# A helical minibinder against the N-acetyltransferase YafP

YafP is an N-acetyltransferase from Pseudomonadota. The site considered here draws on several helices, strands and loops, and mixes aromatic and aliphatic side chains with charges of both signs. None of these binders has been made or assayed; structures and binding effects alike are computed.

The target, which may be one domain of the protein: MEYLIRPARPDDAEGISRVVVTTLCETNAKDYSEEVIARVKQGFSPSAVSDLLAQRLVFVAVNDDVVIGTASLDGRVVRTVFIEPGWQARGIGRALMIEVERAAIERGVVTLAVPSSVTAEPFYAKLGFISIRDSFYGEERTIIMERPLLAVENATRGAHP

The 63-residue starting binder: SESEAARQLRINIAIQIGGLLIELMLQFSERLRASSDSEERRRLQRQIRDLYAAFAAWLRRNQ

Binder helix 1 supplies most of the interface. Its Q16, I17 and L20 gather around target F82, while its E23 pairs with target R56 and hydrogen-bonds to target T80. Helix 2 meets target D31, Y32, R39 and E140. Each candidate is built on the best design so far and compared with it, and its changes carry forward only if it ranks higher.

## Helix 1 and the R79 strand of the target

A14D/L26D is predicted to stabilize the complex greatly. Binder L26 lies against target P115 and Y137, whereas D26 forms a salt bridge with target R79 and a hydrogen bond to Y137. At binder position 14, a glancing contact with target Y32 becomes packing and a hydrogen bond. Both aspartates plausibly satisfy polar groups that a hydrocarbon cannot, though their shares are not separable. Both carry forward.

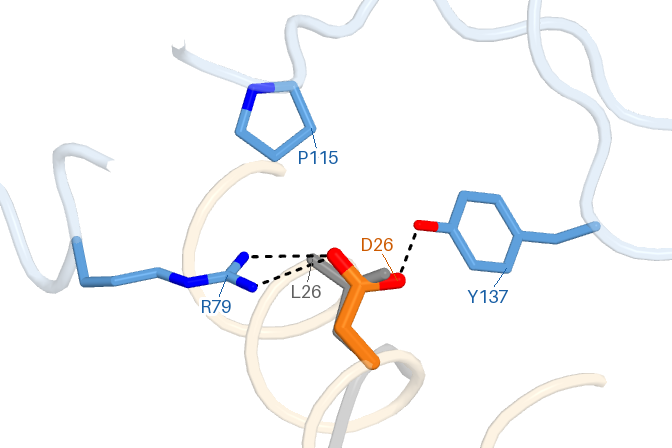
L26D beside target R79, P115 and Y137, with the old side chain gray, the new one orange and target residues blue. In every panel, a dashed line is a polar contact in that particular model; the discussion ignores those that don't recur across predictions.

With L51F/Y52R, predicted binding is weaker. Binder F51 rests on target R39 as the leucine does, so the ring finds no new partner. Binder R52 keeps the tyrosine's contact with target Y137 but loses G138, and its charge makes no salt bridge with the target. Farther along, binder R61 loses its salt bridge to target D31.

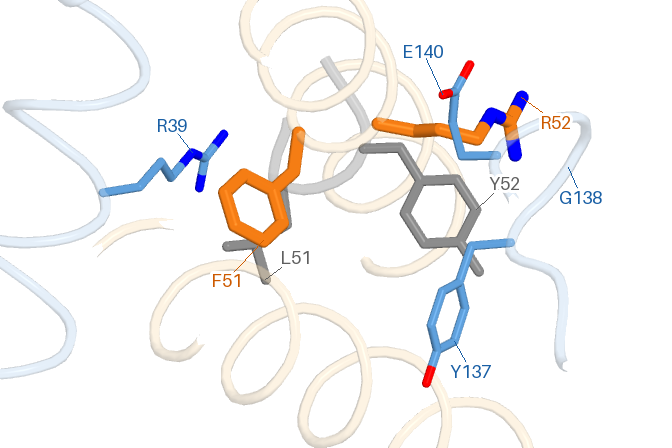
Y52R and L51F with target R39, Y137, G138 and E140.

## The hydrophobic centre and its borders

L20V/D50F is disfavored by the calculation. Binder L20 reaches target V20, F44, T80 and F82; the shorter valine keeps both phenylalanines and picks up V40, but lets go of V20 and T80. Binder F50 settles against target R39, which the aspartate only brushes. Poorer filling of the central pocket is a likely cost, though neither change is tested alone.

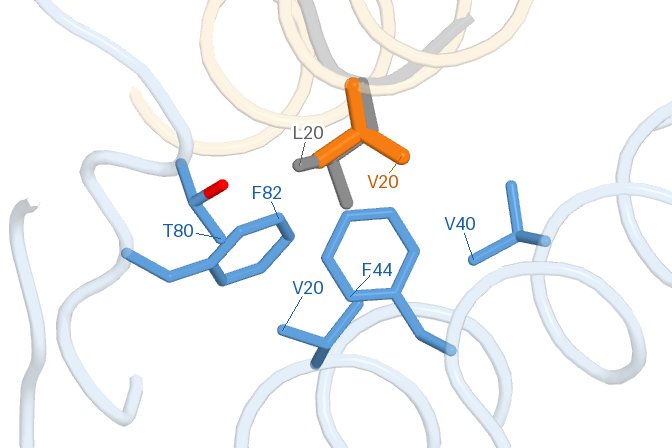
L20V among target V20, V40, F44, T80 and F82.

Computed binding goes down sharply with D26K/L51F/A54L. No reliable pose emerges, so only the old contacts can guide us. Lysine would put a positive charge beside target R79 in place of a salt bridge, and leucine may crowd the spot where binder A54 fits against target E35, V36 and R39.

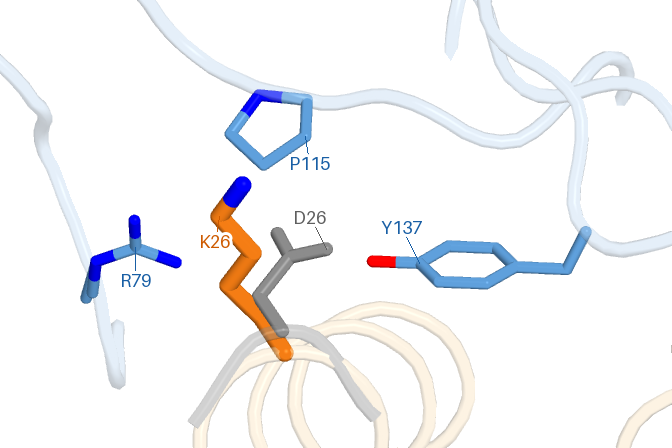
D26K with target R79, P115 and Y137.

For I17L/Y52N, the modelled interface deteriorates. Binder I17 spans target Y32 and F82, while leucine trades F82 for target L24. Binder N52 stays on target Y137 and adds a hydrogen bond to its backbone, but leaves G138. Since leucine and isoleucine are the same size, any cost at position 17 probably reflects where the side chain branches.

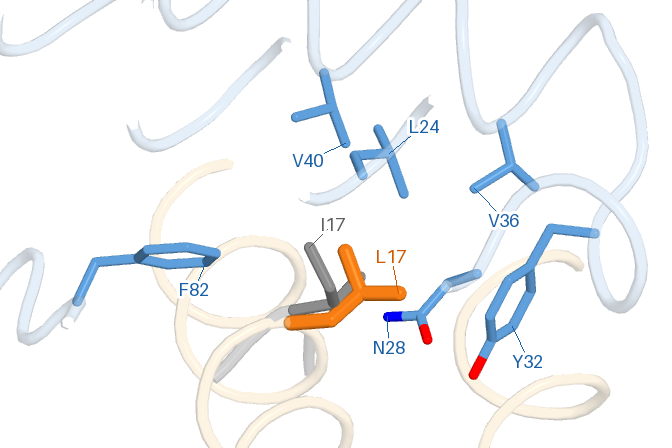
I17L among target L24, N28, Y32, V36, V40 and F82.

M25R/D26E is predicted to destabilize the complex. Binder R25 retains the methionine's packing against target Y137 and adds a salt bridge to E140 and a hydrogen bond to T142. Binder E26 still pairs with target R79, but lies against P115 and gives up the aspartate's packing and hydrogen bond with Y137. The longer acid may fit less well, or the arginine's bonds may not repay the cost of shedding water.

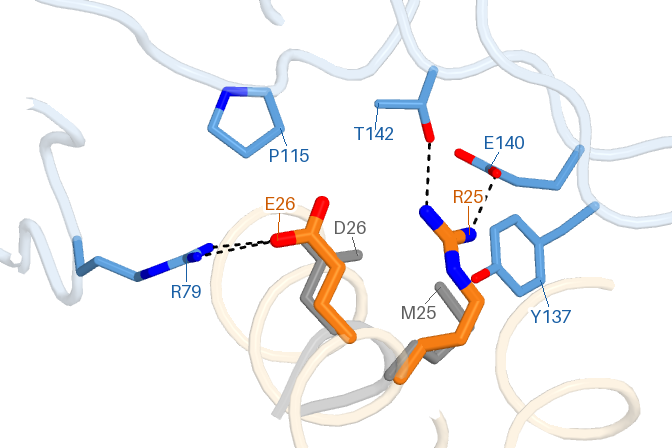
D26E and M25R with target R79, P115, Y137, E140 and T142.

## Helix 2 and the flanks of helix 1

W58I/L59D leaves predicted binding about where it was. Binder I58 keeps the tryptophan's contact with target Y32 but not S117. Binder L59 lies against target E140, whereas D59 hydrogen-bonds to target T119 and the backbone of V118 and T119. Lost packing, including that of binder L21 on target V36 and V40, may cancel the gain.

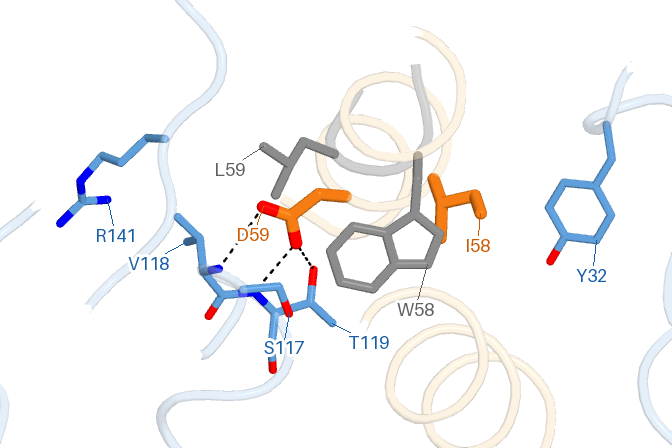
L59D and W58I near target Y32, S117, V118 and T119, with the old binder laid onto the new pose.

The calculation disfavors L24F/A54G/L59I. Binder F24 extends the leucine's footprint from target G43 and F44 to R39 and V40. However, binder G54 gives up nearly all the alanine's packing, and I59 hardly reaches target E140. Glycine also tends to loosen a helix, which may add to the cost.

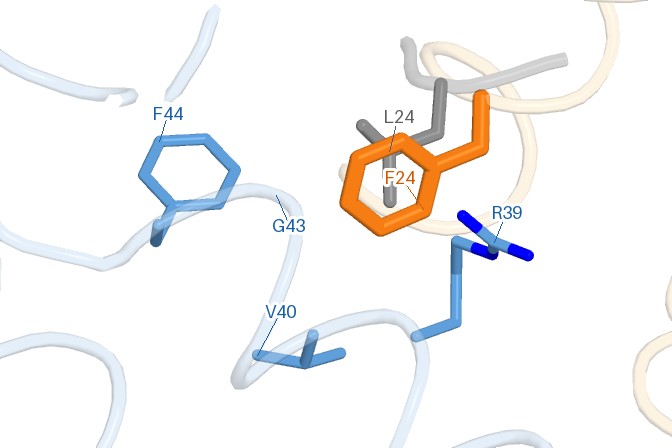
L24F against target R39, V40, G43 and F44.

L9I/R61L makes no appreciable difference to computed binding. Binder I9 holds target Q88 and releases P85. Binder L61 still lies against target D31 and Y32, without the arginine's salt bridge and hydrogen bond to D31. Those polar links appear dispensable here, although a new hydrogen bond from binder D14 to target N28 may compensate.

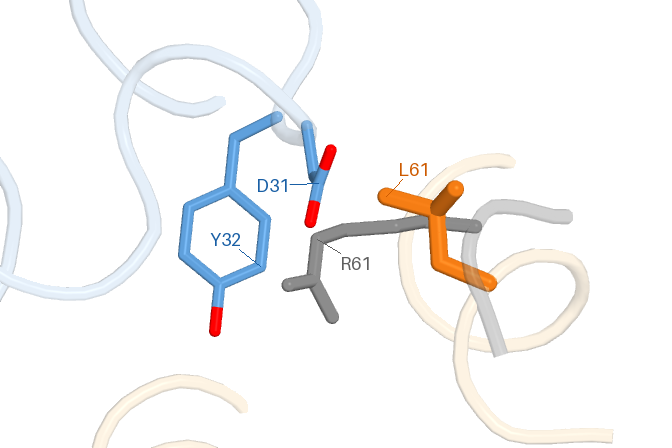
R61L beside target D31 and Y32.

With A54K/L59Y, the modelled interface deteriorates badly. Of the alanine's target partners E35, V36 and R39, binder K54 retains only V36, and binder Y59 leaves target E140 without finding a steady alternative. Binder E23 also loses packing against target T80. Perhaps the bulkier side chains keep helix 2 from seating closely.

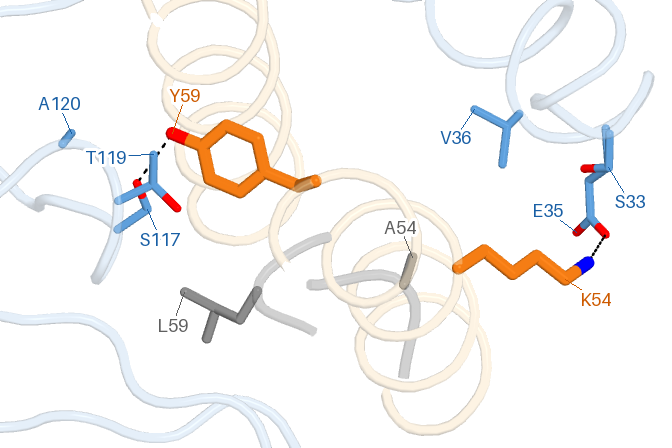
A54K and L59Y near target E35, V36, S117 and T119, with the old binder laid onto the new pose.

Predicted binding is much weaker for D14G/L24F/R61A. Binder G14 loses the hydrogen bond to target Y32, A61 scarcely meets target D31, and F24 adds target V40. The whole pose shifts, taking binder I17 off target F82 and binder L20 off target V20 and T80. Removing polar anchors while adding bulk may be what unseats the centre.

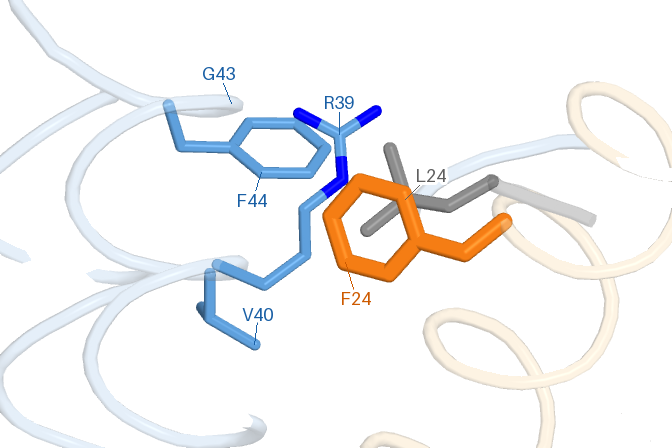
L24F with target R39, V40, G43 and F44.

F55L/R61I sends computed binding down. Binder F55 covers target E140 and T142, whereas L55 here only grazes Y137. Binder I61 has no lasting target contact, forfeiting the arginine's hold on target D31 and Y32. Helix 2 thus loosens at both positions, and either could be responsible.

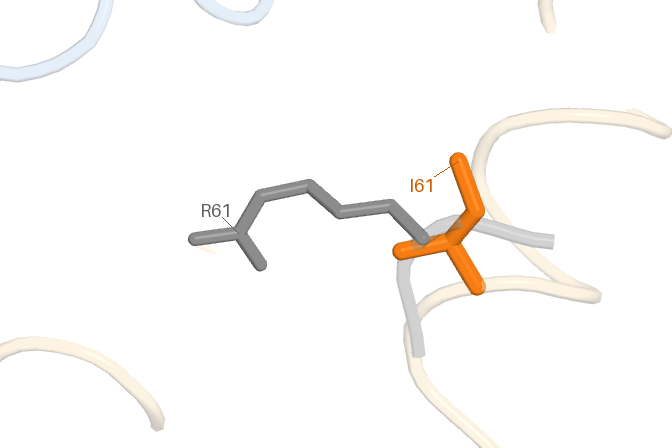
R61I with the old binder laid onto the new pose and no target residue near enough to draw.

Y52A/W58I is neither favored nor disfavored by the calculation. Binder A52 gives up the tyrosine's packing on target Y137 and G138, while I58 again keeps target Y32 and loses S117. Neither large aromatic seems essential, though a new backbone hydrogen bond from binder M25 to target Y137 may offset some loss.

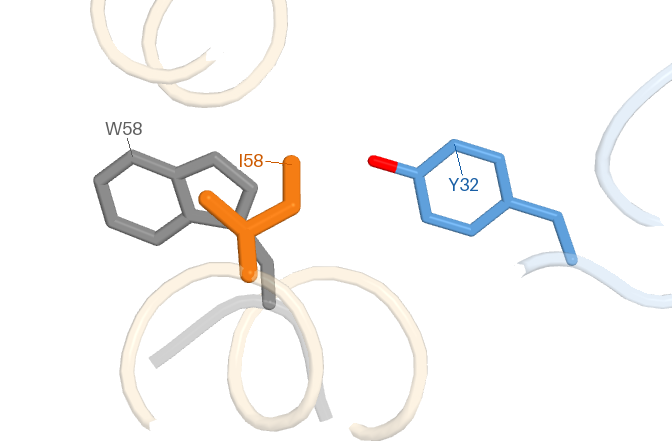
W58I beside target Y32, with the old binder laid onto the new pose.

R10K/L24V/R61K is predicted to destabilize the complex. Binder position 10 has no steady target partner either way. Binder V24 keeps target F44 but exchanges G43 for R39. Binder K61 hydrogen-bonds to the backbone of target K30, losing the D31 salt bridge and the Y32 contact. That makes positions 24 and 61 the likelier causes.

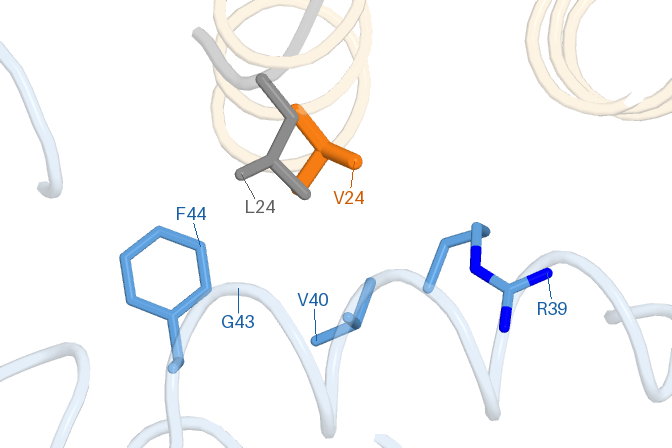
L24V against target R39, V40, G43 and F44.

## The target's T119, Y137 and R39 surfaces

With F55L/W58I/L59D, the modelled interface improves. Binder L55 keeps target E140 but not T142, and I58 keeps target Y32. Binder D59 lies against target V118 and hydrogen-bonds to the side chain and backbone of T119. An aspartate suits the start of a helix like this one, although target E140 is a nearby like charge.

W58I/L59D alone is neutral, so F55L makes the difference in this setting, despite belonging to a disfavored pair earlier. The smaller residue may let the binder settle differently: binder I13, I17 and L24 gain target T27, L24 and V40, respectively. All three changes carry forward.

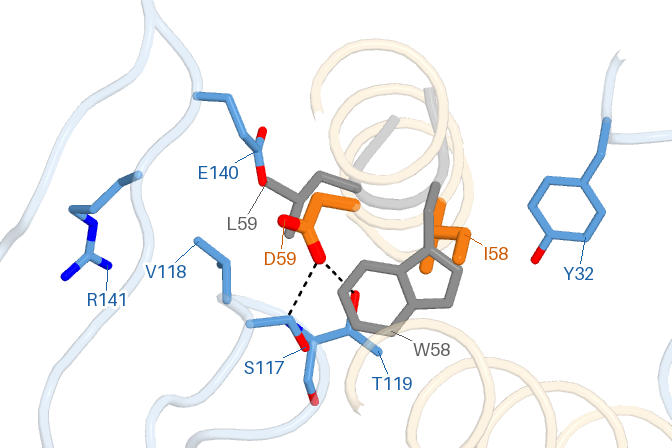
L59D and W58I near target Y32, V118, T119 and E140, with the old binder laid onto the new pose.

Computed binding holds level with Y52A/D59N. Binder N59 keeps the hydrogen bonds to target T119 and replaces the charge repulsion with a hydrogen bond to E140, but loses V118. Binder A52 largely withdraws from target Y137 and E140, while binder M25 and D26 regain contacts with Y137. The gains and losses appear to balance.

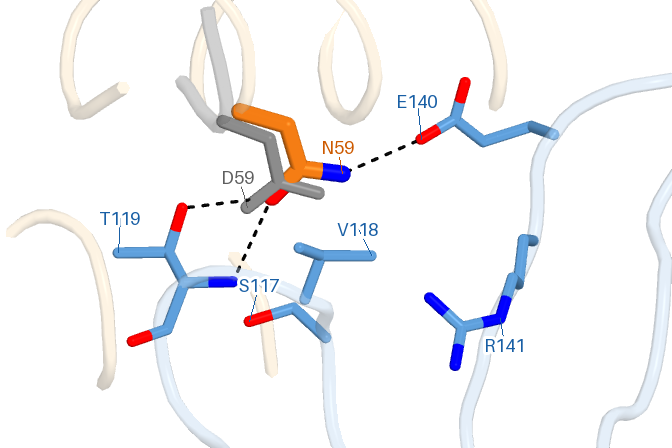
D59N among target S117, V118, T119, E140 and R141.

I17V/Y52A/D59N leaves the modelled interface about as good as before. Binder positions 52 and 59 behave as in the previous candidate, and V17 retains the isoleucine's target partners L24, Y32 and F82. The comparison suggests that position 17 can spare a carbon if it stays β-branched.

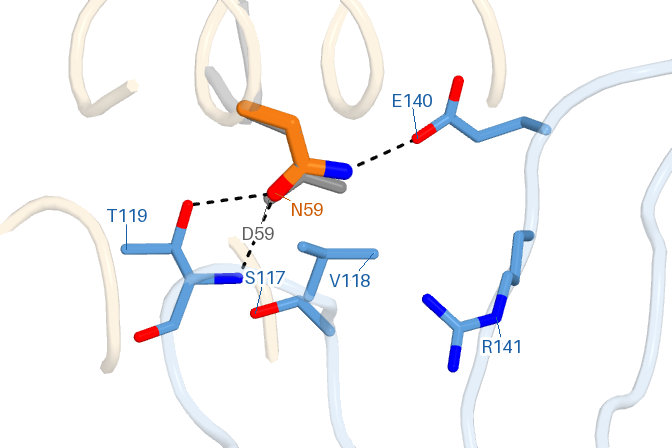
D59N with target S117, V118, T119, E140 and R141.

F28D/Y52A is favored by the calculation. Binder F28 merely leans on target R39, whereas D28 forms a salt bridge with it. Binder A52 again draws back from target Y137 and E140, as binder M25 packs against Y137 and D26 hydrogen-bonds to it. Because earlier candidates containing Y52A are neutral, the salt bridge is a plausible explanation, but F28D is never isolated. Both changes carry forward.

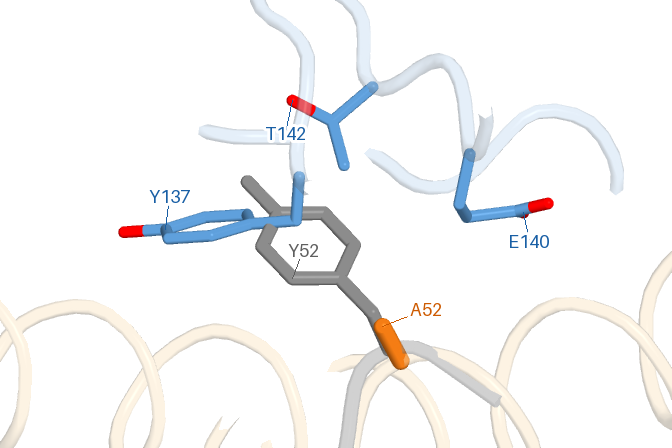
Y52A beside target Y137, E140 and T142.

For D50V/D59S, predicted binding is essentially unchanged. Binder V50 rests against target E35, which the aspartate only skirts. Binder S59 trades the contacts with target V118 and T119 for a hydrogen bond to E140. Removing acids from beside target glutamates may make up for the lost bonds. The best design so far stands.

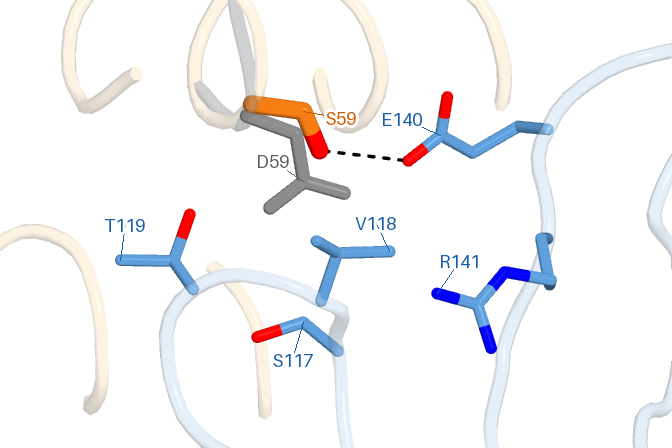
D59S among target S117, V118, T119, E140 and R141.

## The whole interface

The best design overall carries A14D/L26D/F28D/Y52A/F55L/W58I/L59D. Its predicted binding is far stronger than that of the starting binder, and its interface is modelled with confidence.

Its sequence: SESEAARQLRINIDIQIGGLLIELMDQDSERLRASSDSEERRRLQRQIRDLAAALAAIDRRNQ

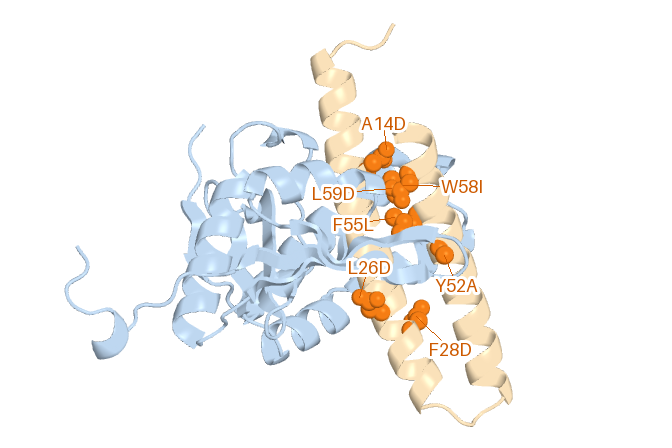
The final complex, with the target pale blue, the binder pale orange and side chains that differ from the start as orange spheres.

The predictions favor an aliphatic centre on helix 1: isoleucine or valine at 17 and leucines at 20 and 24, covering target Y32, F44 and F82. Binder Q16 and E23 supply polar anchors, though neither is varied. Around that centre, the favored designs put aspartates opposite target arginines, at 26 for R79 and Y137 and at 28 for R39. Binder D14 accompanies the large early gain, but its hydrogen bond to target Y32 does not persist.

On helix 2, the predictions favor modest side chains: alanine at 54, and leucine at 55 together with isoleucine at 58 and a small polar residue at 59. Alanine suffices at 52, and arginine or leucine at 61 keeps contact with target D31.

The things to avoid are inferred from combined changes. They include lysine or glutamate at 26, valine at 20, leucine at 17, phenylalanine or valine at 24, glycine or a long side chain at 54, and removing the side chains at 14 and 61 together.